# Reading the interface of a minibinder against phosphopantetheine adenylyltransferase

The starting design is a helical minibinder of 65 residues, modelled against helices and loops on the surface of phosphopantetheine adenylyltransferase, an enzyme of coenzyme A biosynthesis. All structures and binding effects described here are computed, and none has been measured in a laboratory.

Target sequence: MRALFPGSFDPVTQGHQDVLRRAALLFDEVVVCVMFNANKTGRFPIEERLVRLRAAATDLSNVTVDSHTGGLLVDYCHRAGIDVVIRGVRGVPDLDYEMPMARMNHELAGVETFFLPADPALAHISSTLVTTMSQQDRVPNSDVSELLPTSGGGSEGS

Starting binder sequence: MSRIVEALFLAMKYGGKIKSKEDLKRFFEEYPELLEIIAGDIDDEKEIDKLFDEAEKEYLKWRAQ

Predicted complex (target, then binder):
Amino acid sequence: MRALFPGSFDPVTQGHQDVLRRAALLFDEVVVCVMFNANKTGRFPIEERLVRLRAAATDLSNVTVDSHTGGLLVDYCHRAGIDVVIRGVRGVPDLDYEMPMARMNHELAGVETFFLPADPALAHISSTLVTTMSQQDRVPNSDVSELLPTSGGGSEGS
Amino acid sequence: MSRIVEALFLAMKYGGKIKSKEDLKRFFEEYPELLEIIAGDIDDEKEIDKLFDEAEKEYLKWRAQ
């Protein structure tokens, strides 16, 4: 089975990485795909998002990194031969939008959605928090750096 | 009905709390990344507004059945 893990990944977080690793253990192949709007910049350029995502997937031999703009998710799924869509769920509030999106995709194109519950230790880590830490790579660590290891494995104290 | 309008209508149908154009606007203001997942490159406010109008019309037709 070939699974899709879609998101903005602006940028990728440890919560995203946890879901990706768990999906890679369950499926024959996983495509992690940055969904973006080519007319908007986001926090990070698409090229930088892809570099970070490829780095996060380096040790996962069945993971492919891709990007998609200009169309419905389910049309990407058809073109890429995707059997299921993976979504991480941090808690009940996420279901207010994840459930209708999943049902929409199923009715539109028969695409199934699998929910992976996010690790509670990682559920409060957002792309905004990771963005702040990345923009401060050349400055002393802050309290938020105690929640995530920095990319590259080097740890500064808080 | 375009594929994007169909998708928006289905979000209303299954959303439970999305019953009007105003609800669609509020939903995507709260979750702006979901438009990127549904619609990709559309960023023209007038085009988005028109798509929301069309989706509401389809929703109201479905509710009236």
């Amino acid at each position: 089975m070939r699974a899709l893990f879609p998101g903005s990944f602006d940028p990728v977080t440890q919560g995203h990485q946890d879901v990706l690793r768990r999906a890679a253990l369950l499926f024959d192949e996983v495509v992690v795909c940055v969904m973006f709007n080519a007319n908007k910049t986001g926090r990070f350029p698409i090229e930088e998002r892809l570099v970070r995502l490829r780095a996060a997937a380096t040790d996962l031999s069945n993971v492919t990194v891709d990007s998609h703009t200009g169309g419905l998710l389910v049309d990407y799924c058809h073109r890429a031969g995707i059997d299921v869509v993976i979504r991480g769920v941090r808690g009940v509030p996420d279901l207010d939008y994840e459930m209708p999106m999943a049902r929409m995709n199923h009715e539109l194109a028969g695409v199934e959605t699998f929910f992976l519950p996010a690790d509670p230790a990682l559920a409060h880590i957002s792309s905004t928090l990771v963005t702040t830490m990345s923009q401060q790579d050349r400055v002393p660590n802050s309290d938020v750096s105690e929640l995530l290891p920095t990319s590259g494995g080097g740890s500064e104290g808080s | 009905m375009s594929r994007i309008v169909e998708a928006l209508f289905l979000a209303m149908k299954y959303g439970g709390k999305i019953k009007s154009k105003e609800d669609l606007k509020r939903f995507f203001e709260e979750y702006p990344e979901l438009l990127e997942i549904i619609a990709g490159d559309i960023d023209d406010e007038k085009e988005i507004d028109k798509l929301f109008d069309e989706a509401e019309k389809e929703y109201l037709k479905w509710r009236a059945q």

The binder's first helix rests on target Met104 and Leu108, flanked by salt bridges to target Asp75 and Glu107. Binder Phe27, Tyr31 and Leu34 gather around target Tyr97. The third helix reaches target Met35, Leu73 and Met101, and the loop after it hydrogen-bonds to target Asn37 and Asn39.

Each design makes one substitution in the parent, the highest-ranked binder up to that point.

## 1. Aspartate in place of Leu10

Problem: Binder Leu10, in the first helix, lies against target Met104, Glu107 and Leu108. Is the aspartate variant worth synthesizing if the goal is tighter binding?

Solution: No, it is predicted to bind far worse. No reliable bound arrangement emerges. Aspartate probably strips away hydrophobic contact while bringing a negative charge close to target Glu107.

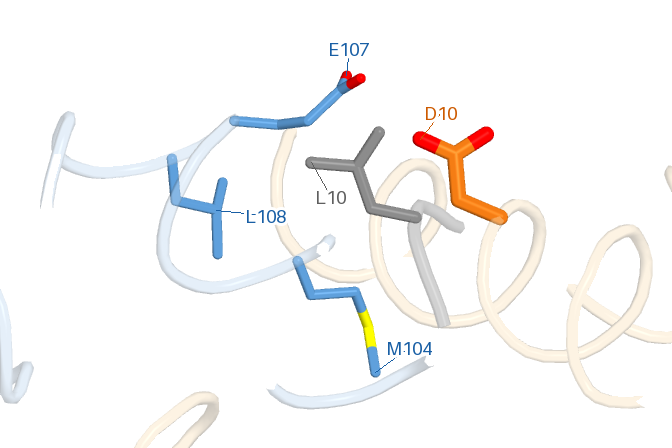
Aspartate in place of binder Leu10 near target Met104, Glu107 and Leu108, with the old side chain gray, the new one orange and target residues blue. Throughout, dashed lines are the polar contacts of just the one model drawn; only those that persist from model to model count as bonds in the text.

## 2. Glutamate in place of Asp43

Problem: Binder Asp43, in the loop after the third helix, touches target Asn39. Does glutamate bring about stronger binding than the parent's?

Solution: No; predicted binding roughly matches the parent's. Glutamate keeps both the charge and the contact, and its extra length appears to add nothing.

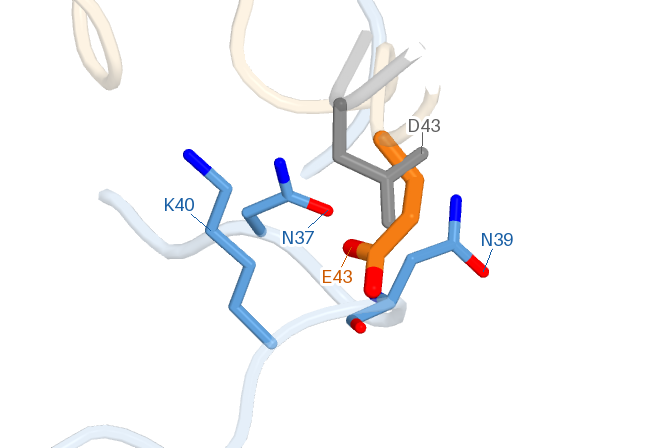
Glutamate in place of binder Asp43, with target Asn37, Asn39 and Lys40.

## 3. Proline in place of Leu10

Problem: Binder Leu10 covers target Met104, Glu107 and Leu108. Is the effect of proline on affinity positive, negative or null?

Solution: Strongly negative, by prediction. The binder again cannot be placed with confidence. Proline lacks leucine's reach and has no backbone amide hydrogen, so it probably disturbs the helix as well as the packing.

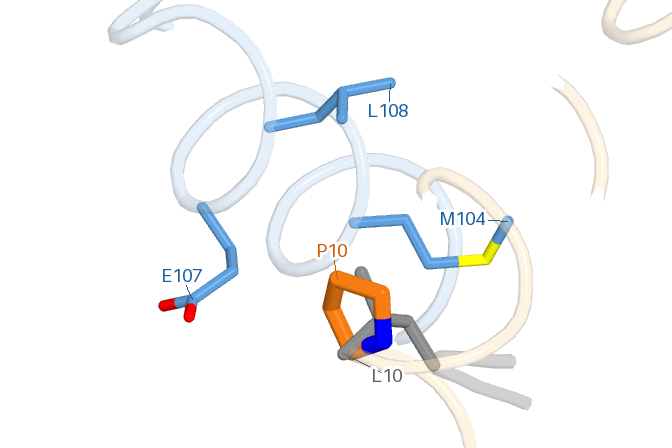
Proline in place of binder Leu10, with target Met104, Glu107 and Leu108.

## 4. Glutamine in place of Ile42

Problem: The binder's loop residue Ile42 makes a backbone hydrogen bond to target Asn37. What does glutamine do to the strength of the complex?

Solution: Nothing notable in the model. The hydrogen bond persists, presumably because a backbone contact depends little on which side chain is attached.

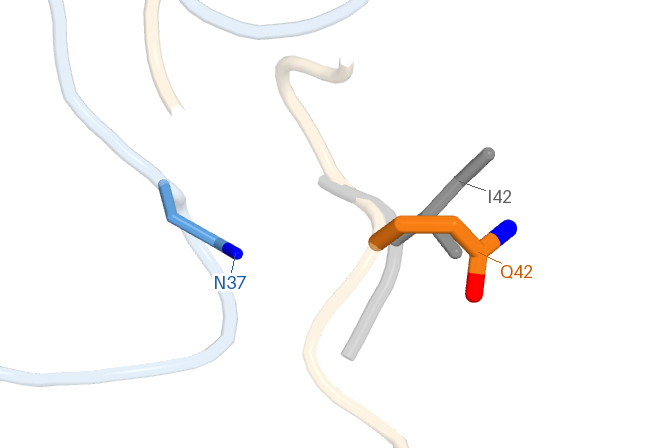
Glutamine in place of binder Ile42, with target Asn37.

## 5. Glutamate in place of Gly40

Problem: Binder Gly40, in the same loop, also bonds to target Asn37 through its backbone. Is the binder improved by glutamate here?

Solution: It appears not; predicted binding hardly changes. Glutamate keeps that bond, touches target Gly70 and Gly71, and hydrogen-bonds to the latter's backbone. Binder Asp41 meanwhile loses contact with target Gly70, so gains and losses may cancel.

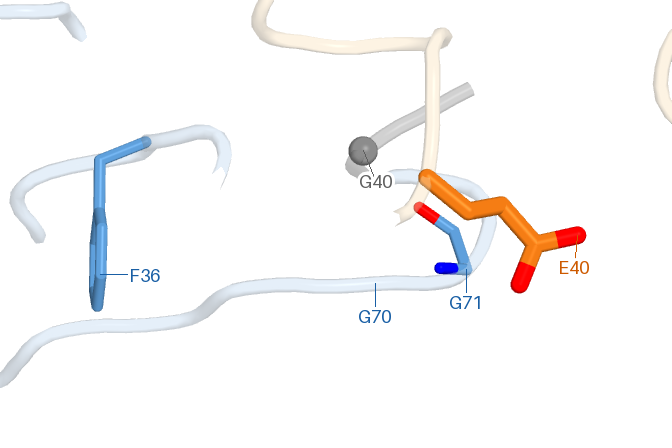
Glutamate in place of binder Gly40, with target Phe36, Gly70 and Gly71.

## 6. Threonine in place of Lys13

Problem: Binder Lys13, in the first helix, forms a salt bridge with target Glu107. Is the threonine variant worth making for tighter binding?

Solution: No, it is expected to bind far worse, and the model finds no dependable placement for it. Threonine is short, uncharged and branched next to the backbone, which suits helices poorly. Lost charge, a less stable helix or both could be responsible.

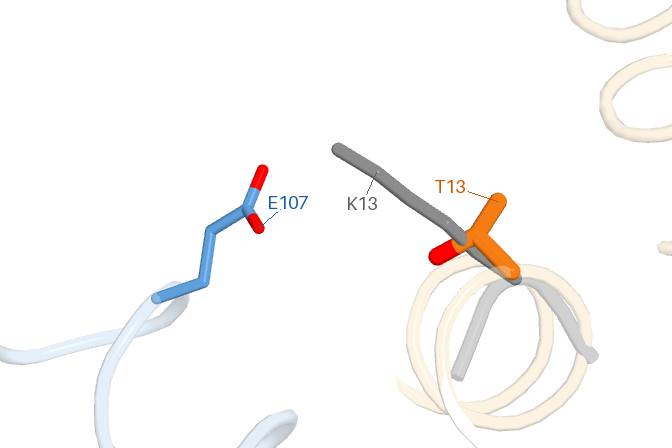
Threonine in place of binder Lys13, laid onto the parent's pose beside target Glu107.

## 7. Isoleucine in place of Glu36

Problem: Binder Glu36, in the third helix, rests against target Asn37. Does isoleucine bring about stronger binding than the parent's?

Solution: Yes, much stronger binding is predicted, and this design becomes the parent. Isoleucine settles against target Met35 and Phe36, nonpolar residues that probably suit it better than they suit a carboxylate. Other contacts shift too, including a new hydrogen bond from binder Tyr31 to target Glu98.

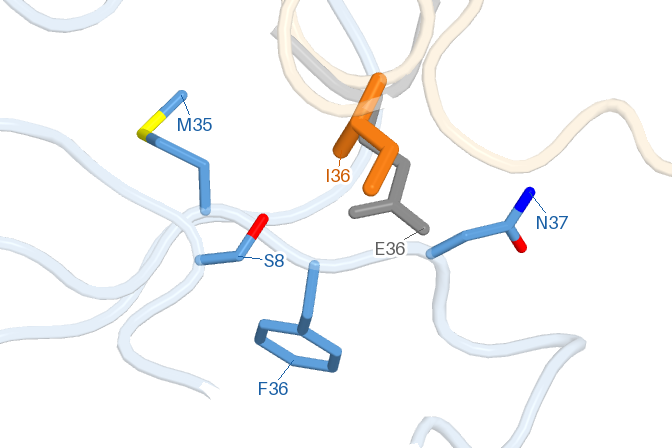
Isoleucine in place of binder Glu36, with target Met35, Phe36 and Asn37.

## 8. Glutamate in place of Ile37

Problem: In the new parent, binder Ile37 of the third helix contacts target Leu73 and Met101. Is glutamate's effect on affinity positive, negative or null?

Solution: Positive in the prediction, so the substitution is carried forward. Glutamate still touches target Leu73, shares a backbone-to-backbone hydrogen bond with it, and forms a salt bridge with target Arg87. The site looks hydrophobic from isoleucine's contacts, but the nearby arginine probably makes an acid welcome.

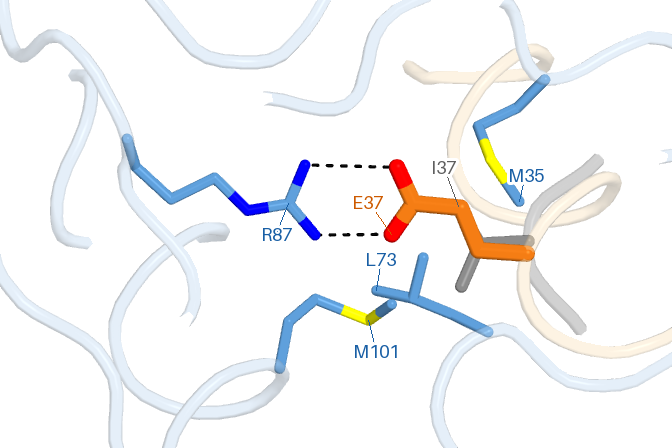
Glutamate in place of binder Ile37, with target Leu73, Arg87 and Met101.

## 9. Phenylalanine in place of Arg3

Problem: Binder Arg3, early in the first helix, lies along target Leu72 and Leu108 and pairs with target Asp75. What does phenylalanine do to the strength of the complex?

Solution: It greatly weakens the modelled complex. Of those contacts, only target Leu72 remains. Arginine seems to do two jobs, packing with its long stem and forming a salt bridge with its tip, and a ring cannot do both.

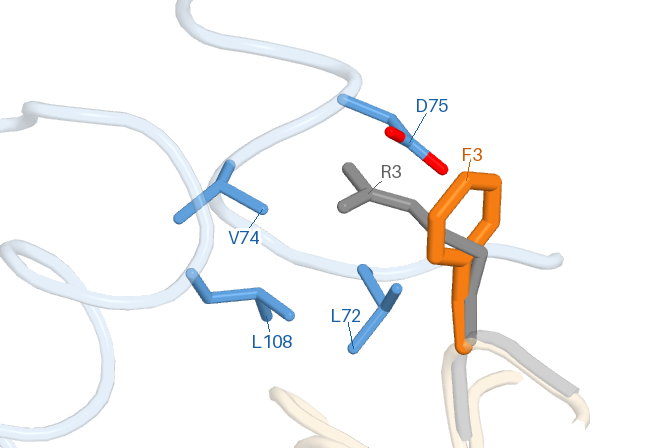
Phenylalanine in place of binder Arg3, with target Leu72, Asp75 and Leu108.

## 10. Tyrosine in place of Gly15

Problem: Binder Gly15, at the end of the first helix, only grazes target Pro100. Is the binder improved by tyrosine?

Solution: It appears not; predicted binding worsens sharply. Tyrosine touches target Tyr97, Pro100 and Met104 and hydrogen-bonds to the Tyr97 backbone. However, binder Ala7 loses target Met104, and binder Phe27 loses target Tyr97. The bulky ring may gain its contacts by displacing better ones.

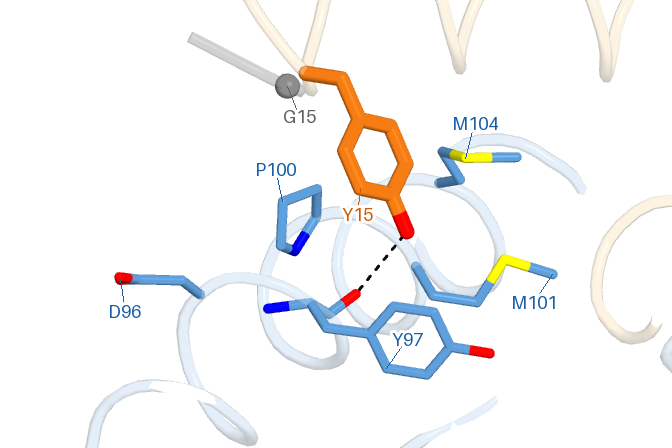
Tyrosine in place of binder Gly15, with target Tyr97, Pro100 and Met104.

## 11. Aspartate in place of Glu37

Problem: Binder Glu37 holds target Leu73 through packing and a backbone hydrogen bond, and pairs with target Arg87. Is the aspartate variant worth synthesizing for tighter binding?

Solution: Probably not; computed binding looks unchanged. Aspartate keeps both interactions with target Leu73 but loses the salt bridge. That bridge may be dispensable while the negative charge remains, or new contacts, such as binder Phe27 with target Met101, may compensate.

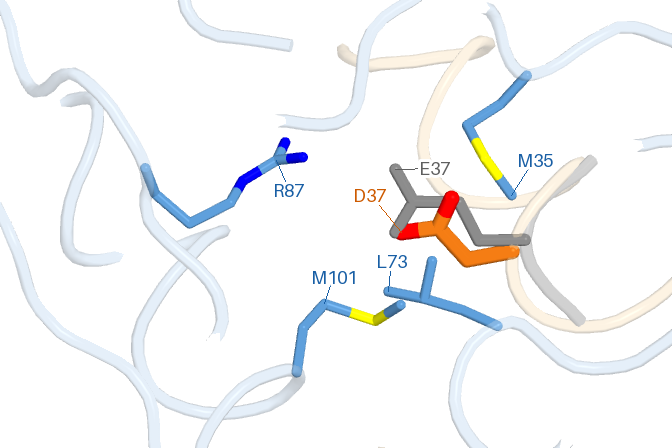
Aspartate in place of binder Glu37, with target Leu73 and Arg87.

## 12. Threonine in place of Asp43

Problem: The binder's loop residue Asp43 now touches target Asn39 and Lys40. Does threonine bring about stronger binding?

Solution: No; modelled binding is about level with the parent's. Both contacts survive, suggesting that negative charge matters little here, even beside a lysine.

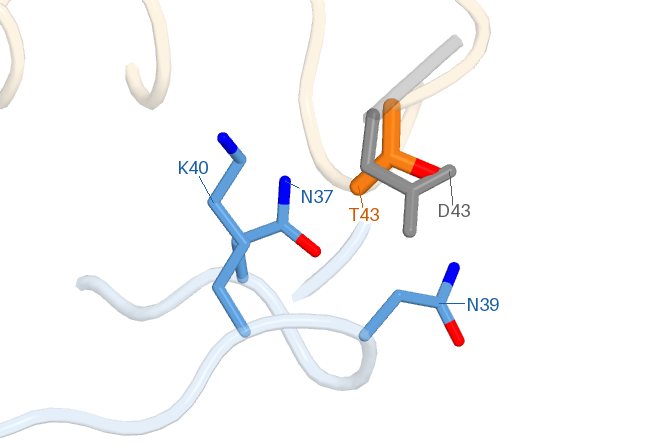
Threonine in place of binder Asp43, with target Asn39 and Lys40.

## 13. Valine in place of Glu37

Problem: Binder Glu37 links the third helix to target Leu73 and Arg87. Is valine's effect on affinity positive, negative or null?

Solution: The predicted effect is negative and large. Valine only brushes target Gly71 and Leu72, giving up the salt bridge and both interactions with target Leu73. Since aspartate is tolerated without the bridge, the likelier cause is losing the hold on Leu73, perhaps together with the charge.

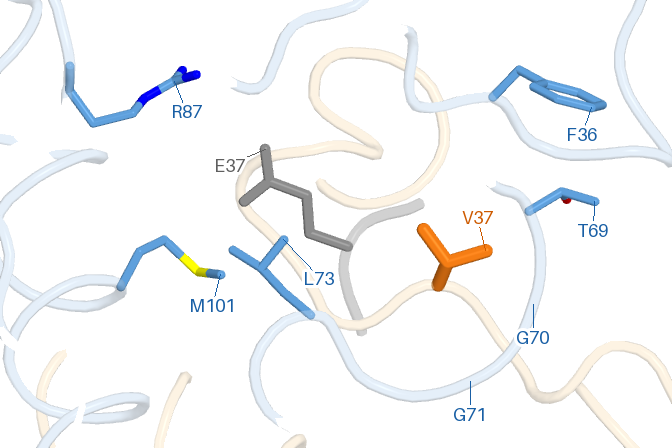
Valine in place of binder Glu37, with target Gly71, Leu73 and Arg87.

## 14. Arginine in place of Tyr31

Problem: Binder Tyr31, in the loop between the second and third helices, leans on target Tyr97. What does arginine do to the strength of the complex?

Solution: It strengthens the predicted complex, and this design becomes the parent. Arginine keeps the contact and adds a salt bridge with target Glu98, a plausible source of the gain. Among other shifts, binder Phe27 reaches target Pro100 and Met101, while binder Lys13 loses its bridge to target Glu107.

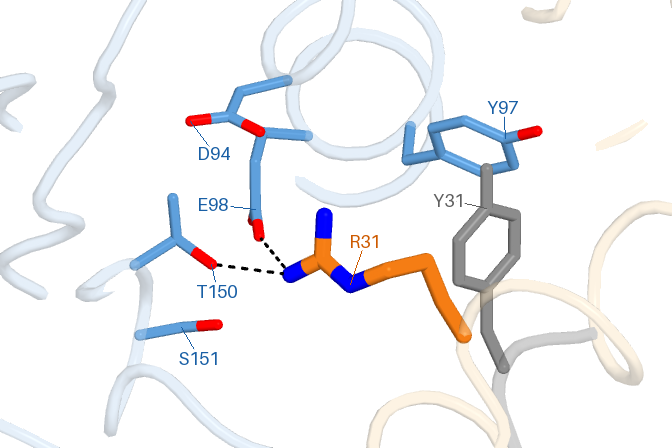
Arginine in place of binder Tyr31, with target Asp94, Tyr97 and Glu98.

## 15. Methionine in place of Leu34

Problem: Binder Leu34, in the third helix, now sits against target Met101. Is the binder improved by methionine?

Solution: It appears not; predicted affinity stays about the same. Methionine touches target Tyr97 and Glu98 as well as Met101, but the cost of ordering a more flexible side chain may offset the wider contact.

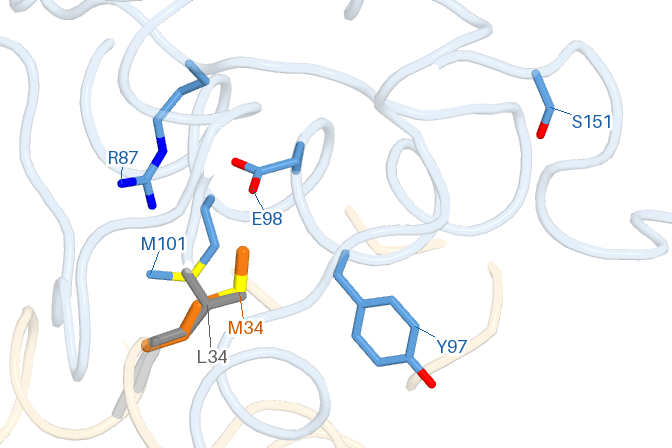
Methionine in place of binder Leu34, with target Tyr97, Glu98 and Met101.

## 16. Serine in place of Asp43

Problem: Binder Asp43 still meets target Asn39 and Lys40. Is the serine variant worth making for tighter binding?

Solution: Probably not; binding looks unchanged in the model. The smaller serine touches only target Lys40, which suggests that this position's contact with Asn39 contributes little.

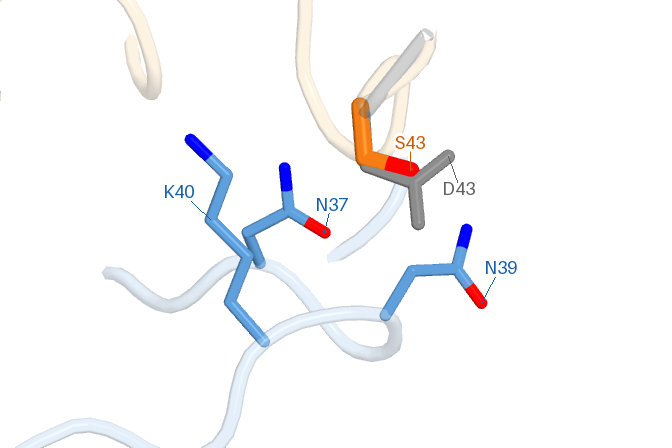
Serine in place of binder Asp43, with target Asn39 and Lys40.

## 17. Aspartate in place of Glu30

Problem: Binder Glu30, in the second helix, touches target Tyr97. Does aspartate bring about stronger binding than the parent's?

Solution: No; the two are predicted to bind about equally. Aspartate keeps the contact and adds a hydrogen bond to the same tyrosine. That bond may merely replace one with water, for little net gain.

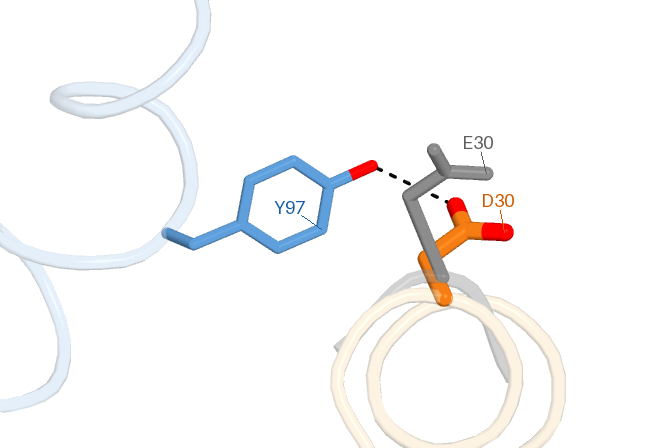
Aspartate in place of binder Glu30, with target Tyr97.

## 18. Aspartate in place of Phe27

Problem: Binder Phe27, in the second helix, nestles against target Tyr97, Pro100 and Met101. Is aspartate's effect on affinity positive, negative or null?

Solution: Strongly negative, as computed. Aspartate retains only target Tyr97, and the return of binder Lys13's salt bridge does not rescue the design. A small charged group probably leaves this nonpolar patch poorly covered and is costly to bury.

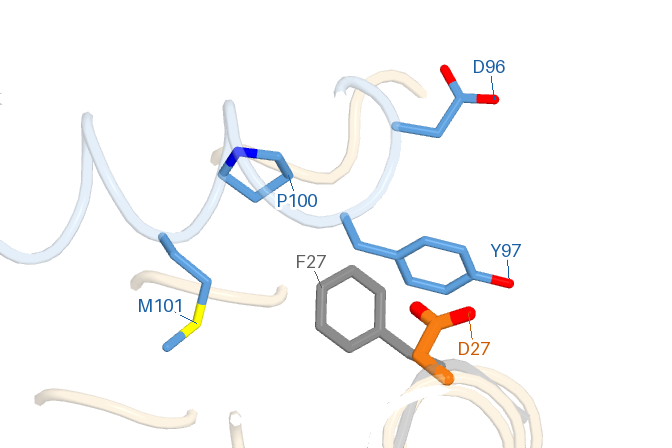
Aspartate in place of binder Phe27, with target Asp96, Tyr97, Pro100 and Met101.

## What this target wants from a binder

The best design overall is design 14, which is predicted to bind far better than the start. It carries isoleucine in place of Glu36, glutamate in place of Ile37 and arginine in place of Tyr31.

Final binder sequence: MSRIVEALFLAMKYGGKIKSKEDLKRFFEERPELLIEIAGDIDDEKEIDKLFDEAEKEYLKWRAQ

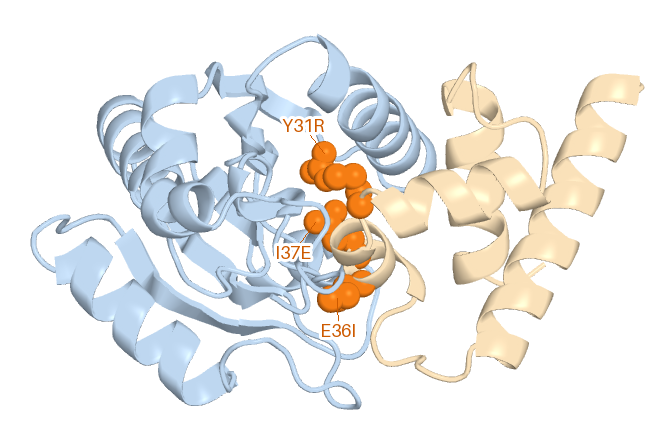
The whole final complex, with the target pale blue, the binder pale orange and the side chains that differ from the start as orange spheres.

The predictions favor hydrophobic side chains at three binder positions: Leu10 against target Met104 and Leu108, Phe27 against target Tyr97, Pro100 and Met101, and Ile36 against target Met35 and Phe36. Around these, they favor residues that combine packing with complementary charge, namely binder Arg3 facing target Asp75 and binder Arg31 facing target Glu98. Binder position 37 does best with glutamate or aspartate, near target Arg87 and bonded to the backbone of target Leu73.

The predictions disfavor aspartate at binder positions 10 and 27, proline at 10, phenylalanine at 3, a bulky ring at 15 and valine at 37. They also prefer lysine to threonine at 13, although the final design lacks that lysine's salt bridge, so the bridge alone is an unlikely explanation.

Binder positions 30, 34, 40, 42 and 43 accept the substitutions tried without predicted benefit, even when contacts are added. What the predictions reward is a side chain that matches its patch of the target and leaves the main packing intact.